The target was an HPt domain-containing protein from Clostridia.

Target sequence: MLDEEQMEEFRQMSRENLQAKLTELREDYAEMDEQVTFMLRSTGHHIRGVVRKKHERKLKELEELIQTVEKELQIR

Starting binder sequence: NAELQAQIAEVAELAKTKGASSLAARRAYRRAWRYIREQLASGKGISPDEAGELQERLLEIMLDAEEEEQ

A model of the two together, with the target as the first chain:
């Protein structure tokens, strides 16, 4: 969940810096998502519920950041 | 595997001292993750079950460190 301070930070960034941030966030999301996929598909390992919840929370946080940066870039 | 234990310890130390978001911690994490994948692919040194457990341990270290930063 984004707070007002985070949203104001994005509004203050240049288009070029927002584009770079978006690329970084998309790469972070893909990397984090791949880690669980690899454990499940390649090793057969099922992560424990506590770790799964933390991982899901992180992915949701990244998704929200990506969407916010995407919207900011569209407004401009 | 002494090298693997050293890499996991490095990730934990960097995440604690420099933060999970730091470039150093993230590079160490990616290196350890890759090393485990390579050991598994070689068919020597670790089993699929062991690889998964170690990768979960690495993931938990980074996620826990991020929570402490907030």

Every structure and binding outcome described here was predicted by computation, and none was measured.

Step 1 predicted that if Q55M was made, the binder would bind better. On binder helix 3, glutamine and methionine both lay against target F38 and M39. Since the partners stayed the same, the likely benefit was a nonpolar side chain replacing an amide that was costly to bury against two hydrophobic residues. This variant became the incumbent, the design on which further replacements were made.

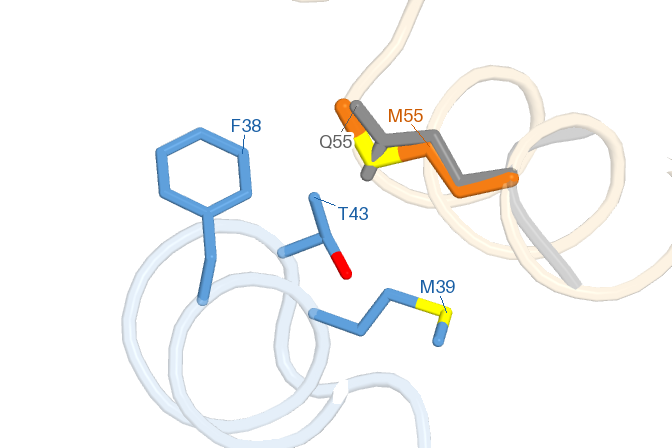
Q55M with target F38, M39 and T43, showing the old side chain in gray, the new one in orange and target residues in blue. These views use one predicted model apiece and draw its polar contacts as dashes; the text goes by what most predictions agree on, which may be fewer bonds.

The change in step 2 was Y29T+W33A+L63V, and the predicted hold was far looser. On binder helix 2, Y29 had hydrogen-bonded to target Q35 and W33 had covered Q35 and M39. Binder L63 had rested against target K54, H55 and K58. The variant could not be placed reliably, perhaps because shrinking all three side chains removed too much contact surface. It was discarded.

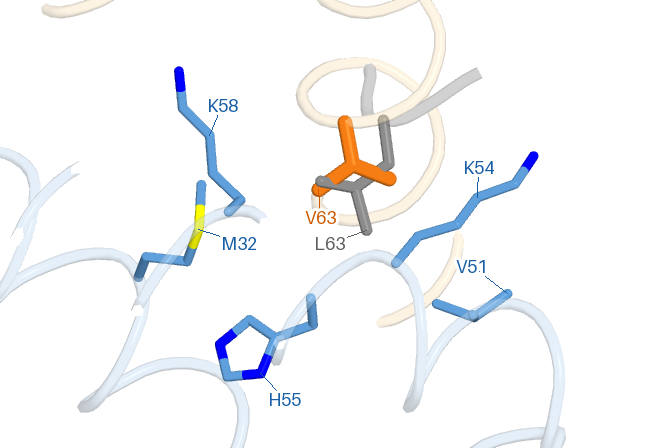
L63V with target M32, V51, K54, H55 and K58.

In step 3, variant R26K gave roughly unchanged predicted affinity. Lysine at this helix 2 position kept both of arginine's salt bridges, to target E24 and D28, suggesting that either positive side chain suited the acidic pair. The incumbent kept R26.

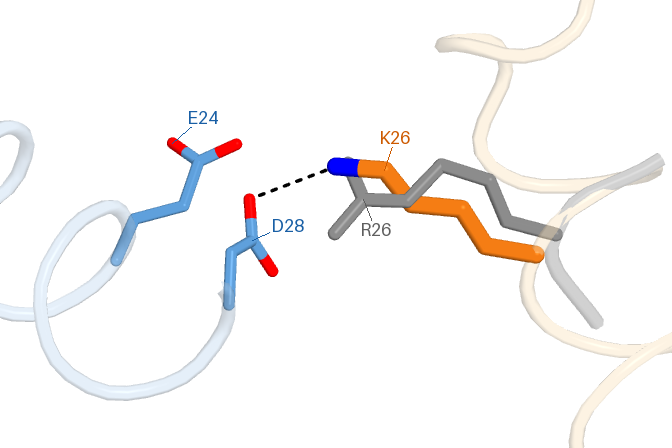
R26K beside target E24 and D28.

If R26E+E56G+E67A was made, as in step 4, the binder was expected to bind far worse. No dependable complex emerged, and the incumbent stood. R26E put a negative charge where target E24 and D28 had met a positive one, while E67A removed the partner of target K54 and R57. E56G deleted a helix 3 side chain that had hydrogen-bonded to target H45 and the R48 backbone and paired with the R48 charge. Any of these could have contributed.

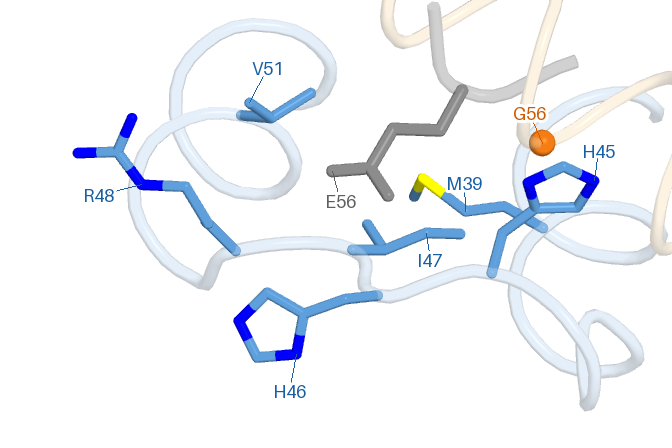
E56G with nearby target residues, including H45, I47, R48 and V51.

Step 5 made the change W33F, leaving the modelled hold about as tight as before. Phenylalanine preserved tryptophan's packing with target Q35 and M39 and also met F38. A single aromatic ring appeared sufficient here, but the replacement was not adopted at this step.

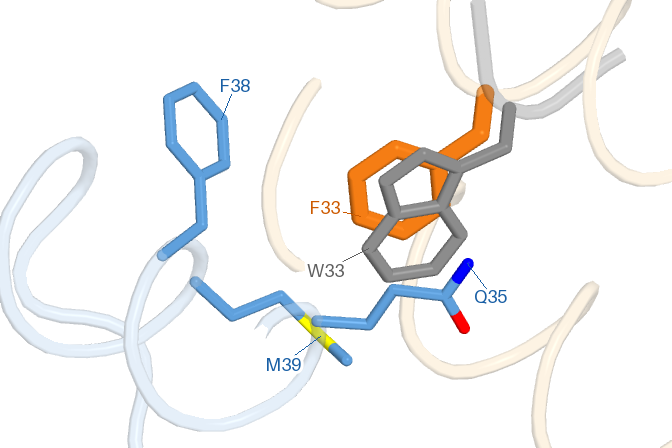
W33F with target Q35, F38 and M39.

Variant E53Y, in step 6, came out near parity in predicted affinity. Both glutamate and tyrosine only grazed target H45 from helix 3, which probably explained why exchanging a charge for a ring mattered so little. E53 stayed.

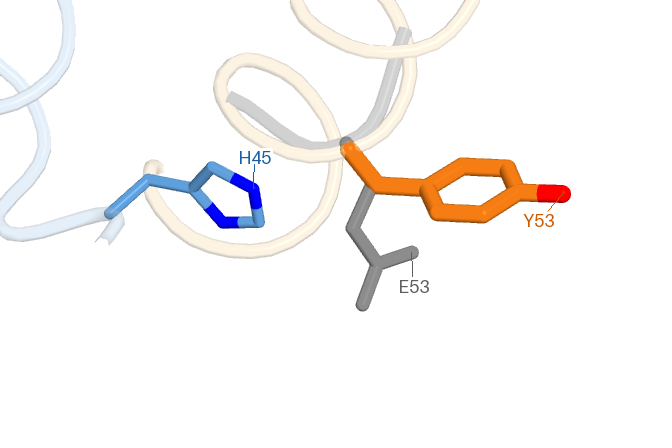
E53Y near target H45.

With R30L+L40Y+E53D in step 7, the binder was predicted to bind far worse. On helix 2, L30 still touched target E31 but lacked arginine's salt bridges to D28 and E31. Binder Y40 pressed against target F38, S42 and T43, which leucine had only brushed, and hydrogen-bonded to the S42 backbone. Binder D53 remained peripheral. Lost charge pairing or the bulk of tyrosine could have been responsible, and none of the three was kept.

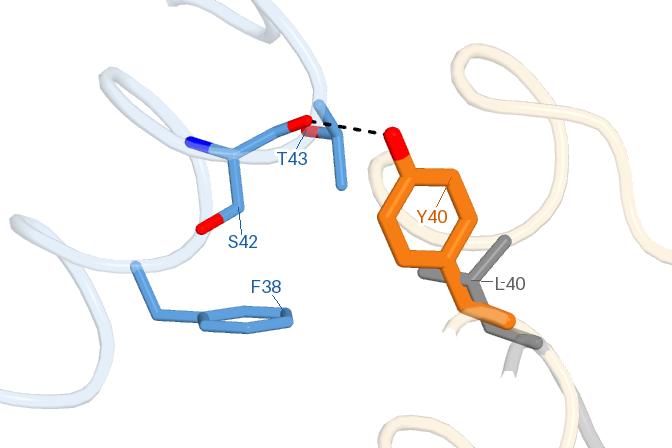
L40Y with target F38, S42 and T43.

The change in step 8, P48S+L59F+E67V, loosened the predicted hold and was set aside. All three lay on helix 3. Binder S48 added a hydrogen bond to the backbone of target T43, and F59 reached target M32, V36 and M39 as well as V51 and H55. However, V67 gave up the salt bridges to target K54 and R57, and binder L63 lost target H55. The added contacts apparently did not make up for these losses.

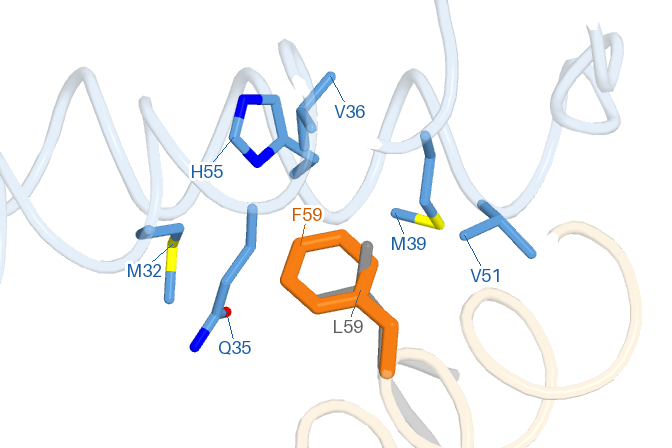
L59F among target M32, Q35, V36, M39, V51 and H55.

In step 9, variant R26K+L58I+E66S brought a predicted affinity gain and became the incumbent. K26, neutral when tried alone, again paired with target E24 and D28, and position 58 made no lasting target contact before or after. On helix 3, S66 traded a salt bridge to target K58 for a hydrogen bond and removed a negative charge near target E61. Relief of that repulsion was plausible but was not tested separately. Other contacts also shifted, including the loss of binder R37's bridge to target E34 and binder E67's to target K54.

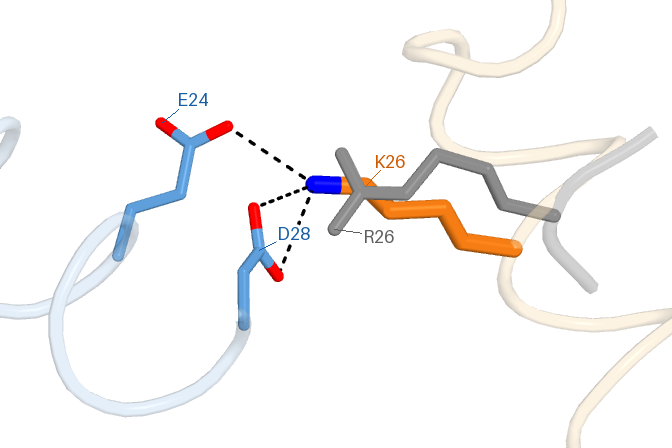
R26K with target E24 and D28.

Step 10 predicted that with Y29L+L59Q+L63Q the binder would bind far worse. It yielded no trustworthy arrangement and was dropped. Y29L removed the group that hydrogen-bonded to target Q35. Binder L59 and L63 had both touched target M32, with L63 also against K54, H55 and K58, so two polar amides probably disrupted a hydrophobic patch.

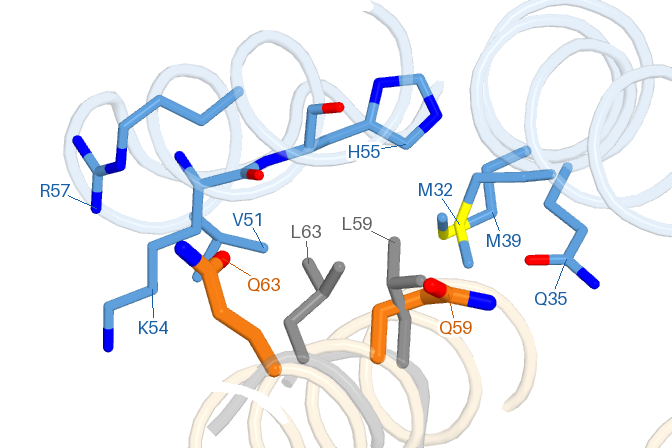
L59Q+L63Q laid onto the earlier design's pose, with target residues including M32, V51, K54 and H55.

The change in step 11 was Y29K+W33F+E68R, and the computed hold was tighter. Binder K29 lost tyrosine's hydrogen bond to target Q35 but stayed against it and gained a salt bridge to E31. F33 touched only target Q35, position 68 had no stable target contact, and binder R37 regained its bridge to target E34. As W33F alone had been neutral, extra positive charge facing the target's acidic residues was a reasonable, unproven explanation. All three replacements entered the incumbent.

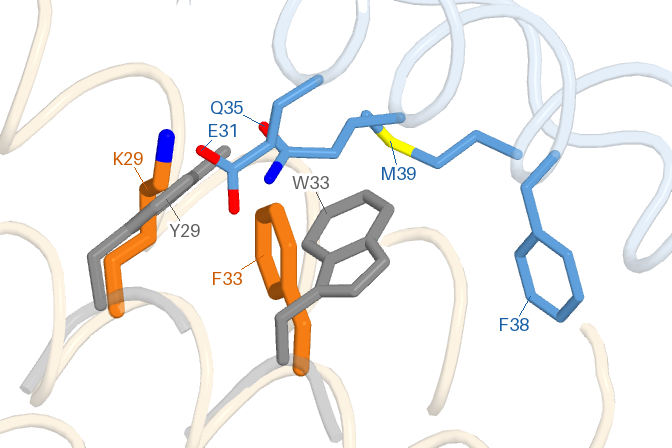
Y29K+W33F with target E31, Q35, F38 and M39.

Variant R37F+P48L+E60I, in step 12, led to a predicted affinity loss and was not retained. On helix 2, F37 lay against target F38 and S42 but could not pair with E34. On helix 3, I60 kept target V51 but forfeited the bridge to R48, while binder L48 met target T43 as proline had. Hydrophobic contact seemed a poor substitute for the two charge pairs.

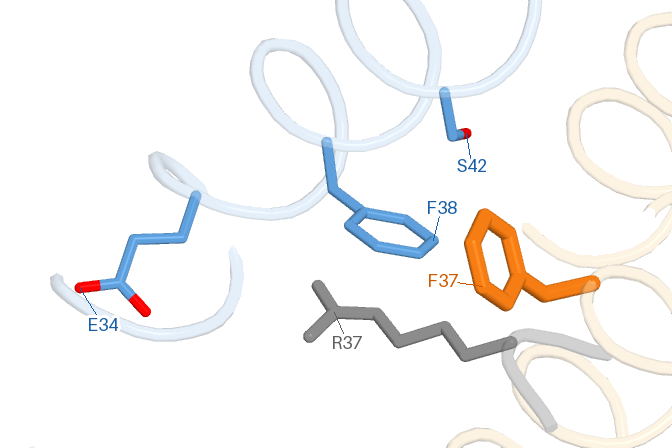
R37F with target E34, F38 and S42.

If K26E+L59T+L63M was made, as in step 13, far worse binding was expected. The binder found no convincing placement, and the incumbent remained. E26 would presumably have repelled target E24 and D28. Threonine, smaller and more polar than binder L59, offered less to target V51 and H55. The effect of methionine in place of binder L63 could not be separated from these.

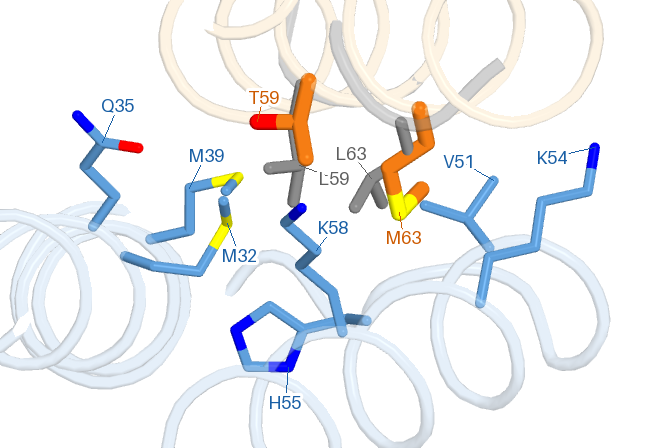
L59T+L63M laid onto the earlier design's pose, with target residues including M32, V51, H55 and K58.

Step 14 made the change R37M+G52L+E56Y, and the modelled hold was much looser, with no reliable bound structure. The replacements removed the charges that had paired with target E34 and R48. They also put leucine where binder G52, on helix 3, had skimmed target M39, T43 and H45, so crowding beside the new tyrosine was possible. The variant was rejected.

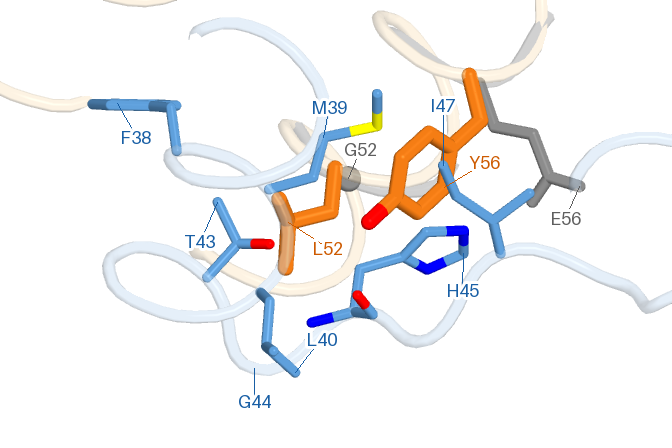
G52L+E56Y laid onto the earlier design's pose, with target residues including M39, T43, H45 and I47.

In step 15, variant K26R+K29F+E67D showed a large loss of predicted affinity and went no further. Binder R26 touched target D28 without either former salt bridge, F29 kept target Q35 but lost the bridge to E31, and D67 kept target R57 but left K54. Arginine at 26 and an aromatic residue at 29 had both been tolerated earlier, so these contacts did not fully explain the size of the drop.

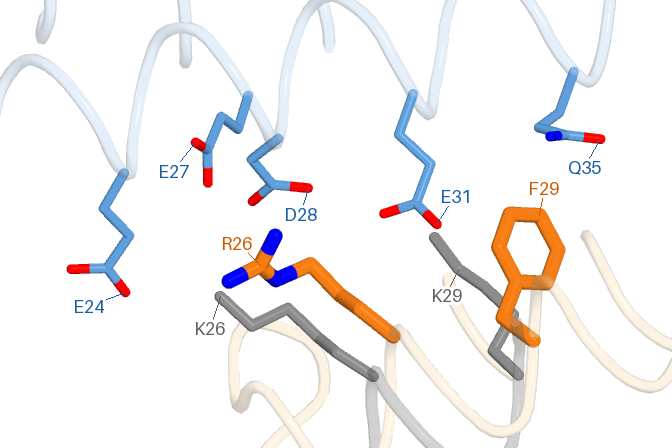
K26R+K29F with target E24, E27, D28, E31 and Q35.

With R37E alone, in step 16, the binder was predicted to bind worse. Glutamate still lay against target F38, but the salt bridge to E34 disappeared, and several contacts shifted elsewhere. This isolated a preference for arginine over glutamate, probably because the reversal set one acid near another. The incumbent kept R37.

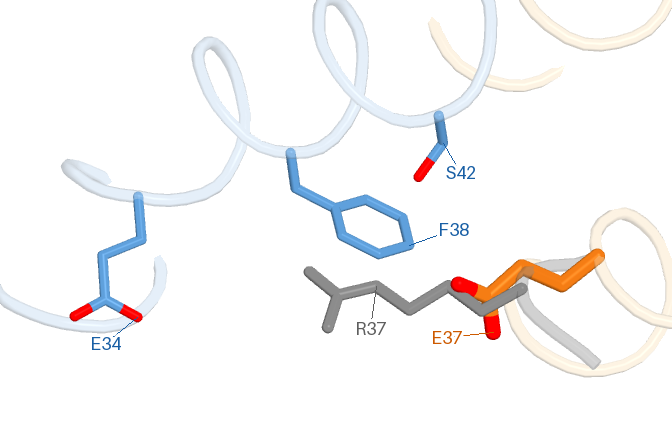
R37E with target E34, F38 and S42.

The change in step 17, R37Q+L40I+Q70M, left the predicted hold far looser and was not carried forward. Q37 kept target F38 but lost E34, and I40 withdrew from F38, only brushing S42 and T43. At the binder's terminal loop, position 70 moved from target M1 to E61. Binder K26 also lost its bridge to target E24, so several losses along helix 2 may have added up.

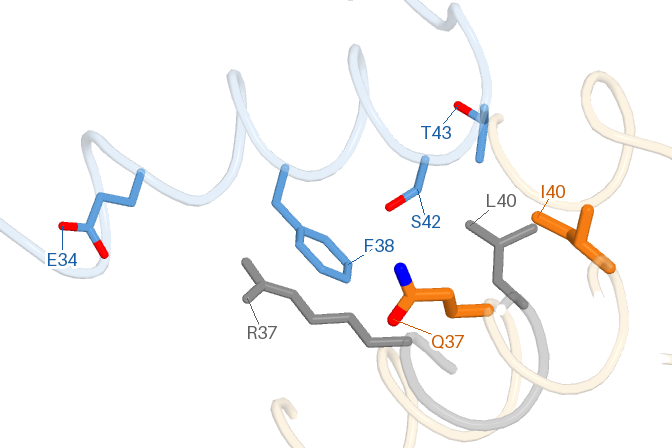
R37Q+L40I with target E34, F38, S42 and T43.

Variant R37N+E60D+D64E, in step 18, lost predicted affinity, and the incumbent held. N37 lacked the bridge to target E34. On helix 3, the shorter D60 switched from target R48 to K54, with which binder E64 also paired, as D64 had. Binder E56 lost its salt bridge and backbone hydrogen bond to target R48 too, and leaving that arginine without either acidic partner was a likely cost.

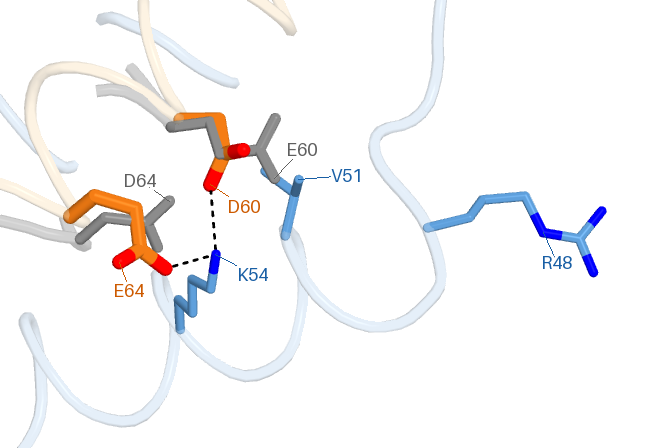
E60D+D64E with target R48, V51 and K54.

The best design was the incumbent from step 11, carrying R26K+Y29K+W33F+Q55M+L58I+E66S+E68R. It was predicted to bind far better than the starting binder, and its interface was modelled with confidence.

Final binder sequence: NAELQAQIAEVAELAKTKGASSLAAKRAKRRAFRYIREQLASGKGISPDEAGELMERILEIMLDASEREQ

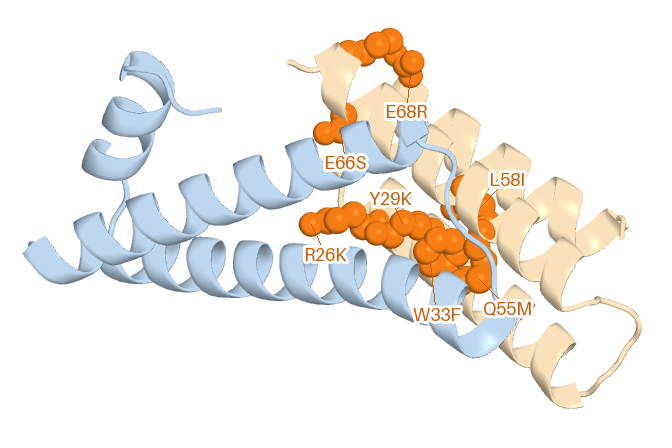
The whole final complex, with the target in pale blue, the binder in pale orange and side chains that differ from the start as orange spheres.

Overall, the predictions favored two oppositely charged binder surfaces with nonpolar packing between them. On helix 2, positive side chains at 26, 29, 30 and 37 matched target E24, D28, E31 and E34. On helix 3, acids at 56, 60, 64 and 67 matched target R48, K54 and R57, with E56 also hydrogen-bonding to the target loop at H45 and R48. The favored packing came from an aromatic ring at 33 against target Q35, leucine at 40 and methionine at 55 against target F38, and leucines at 59 and 63 around target M32, V51 and H55. Neutral serine at 66 appeared to suit the spot near target K58 and E61.

Only Q55M was a predicted improvement on its own, and most other preferences were inferred from grouped replacements. The predictions disfavored acids at binder positions 26 and 37, along with combinations that stripped charge from 30, 37, 56, 60 or 67, put smaller or polar residues at 59 and 63, or added bulk at 52 and 56. Variants that gained hydrophobic contact while giving up several salt bridges generally fared worse.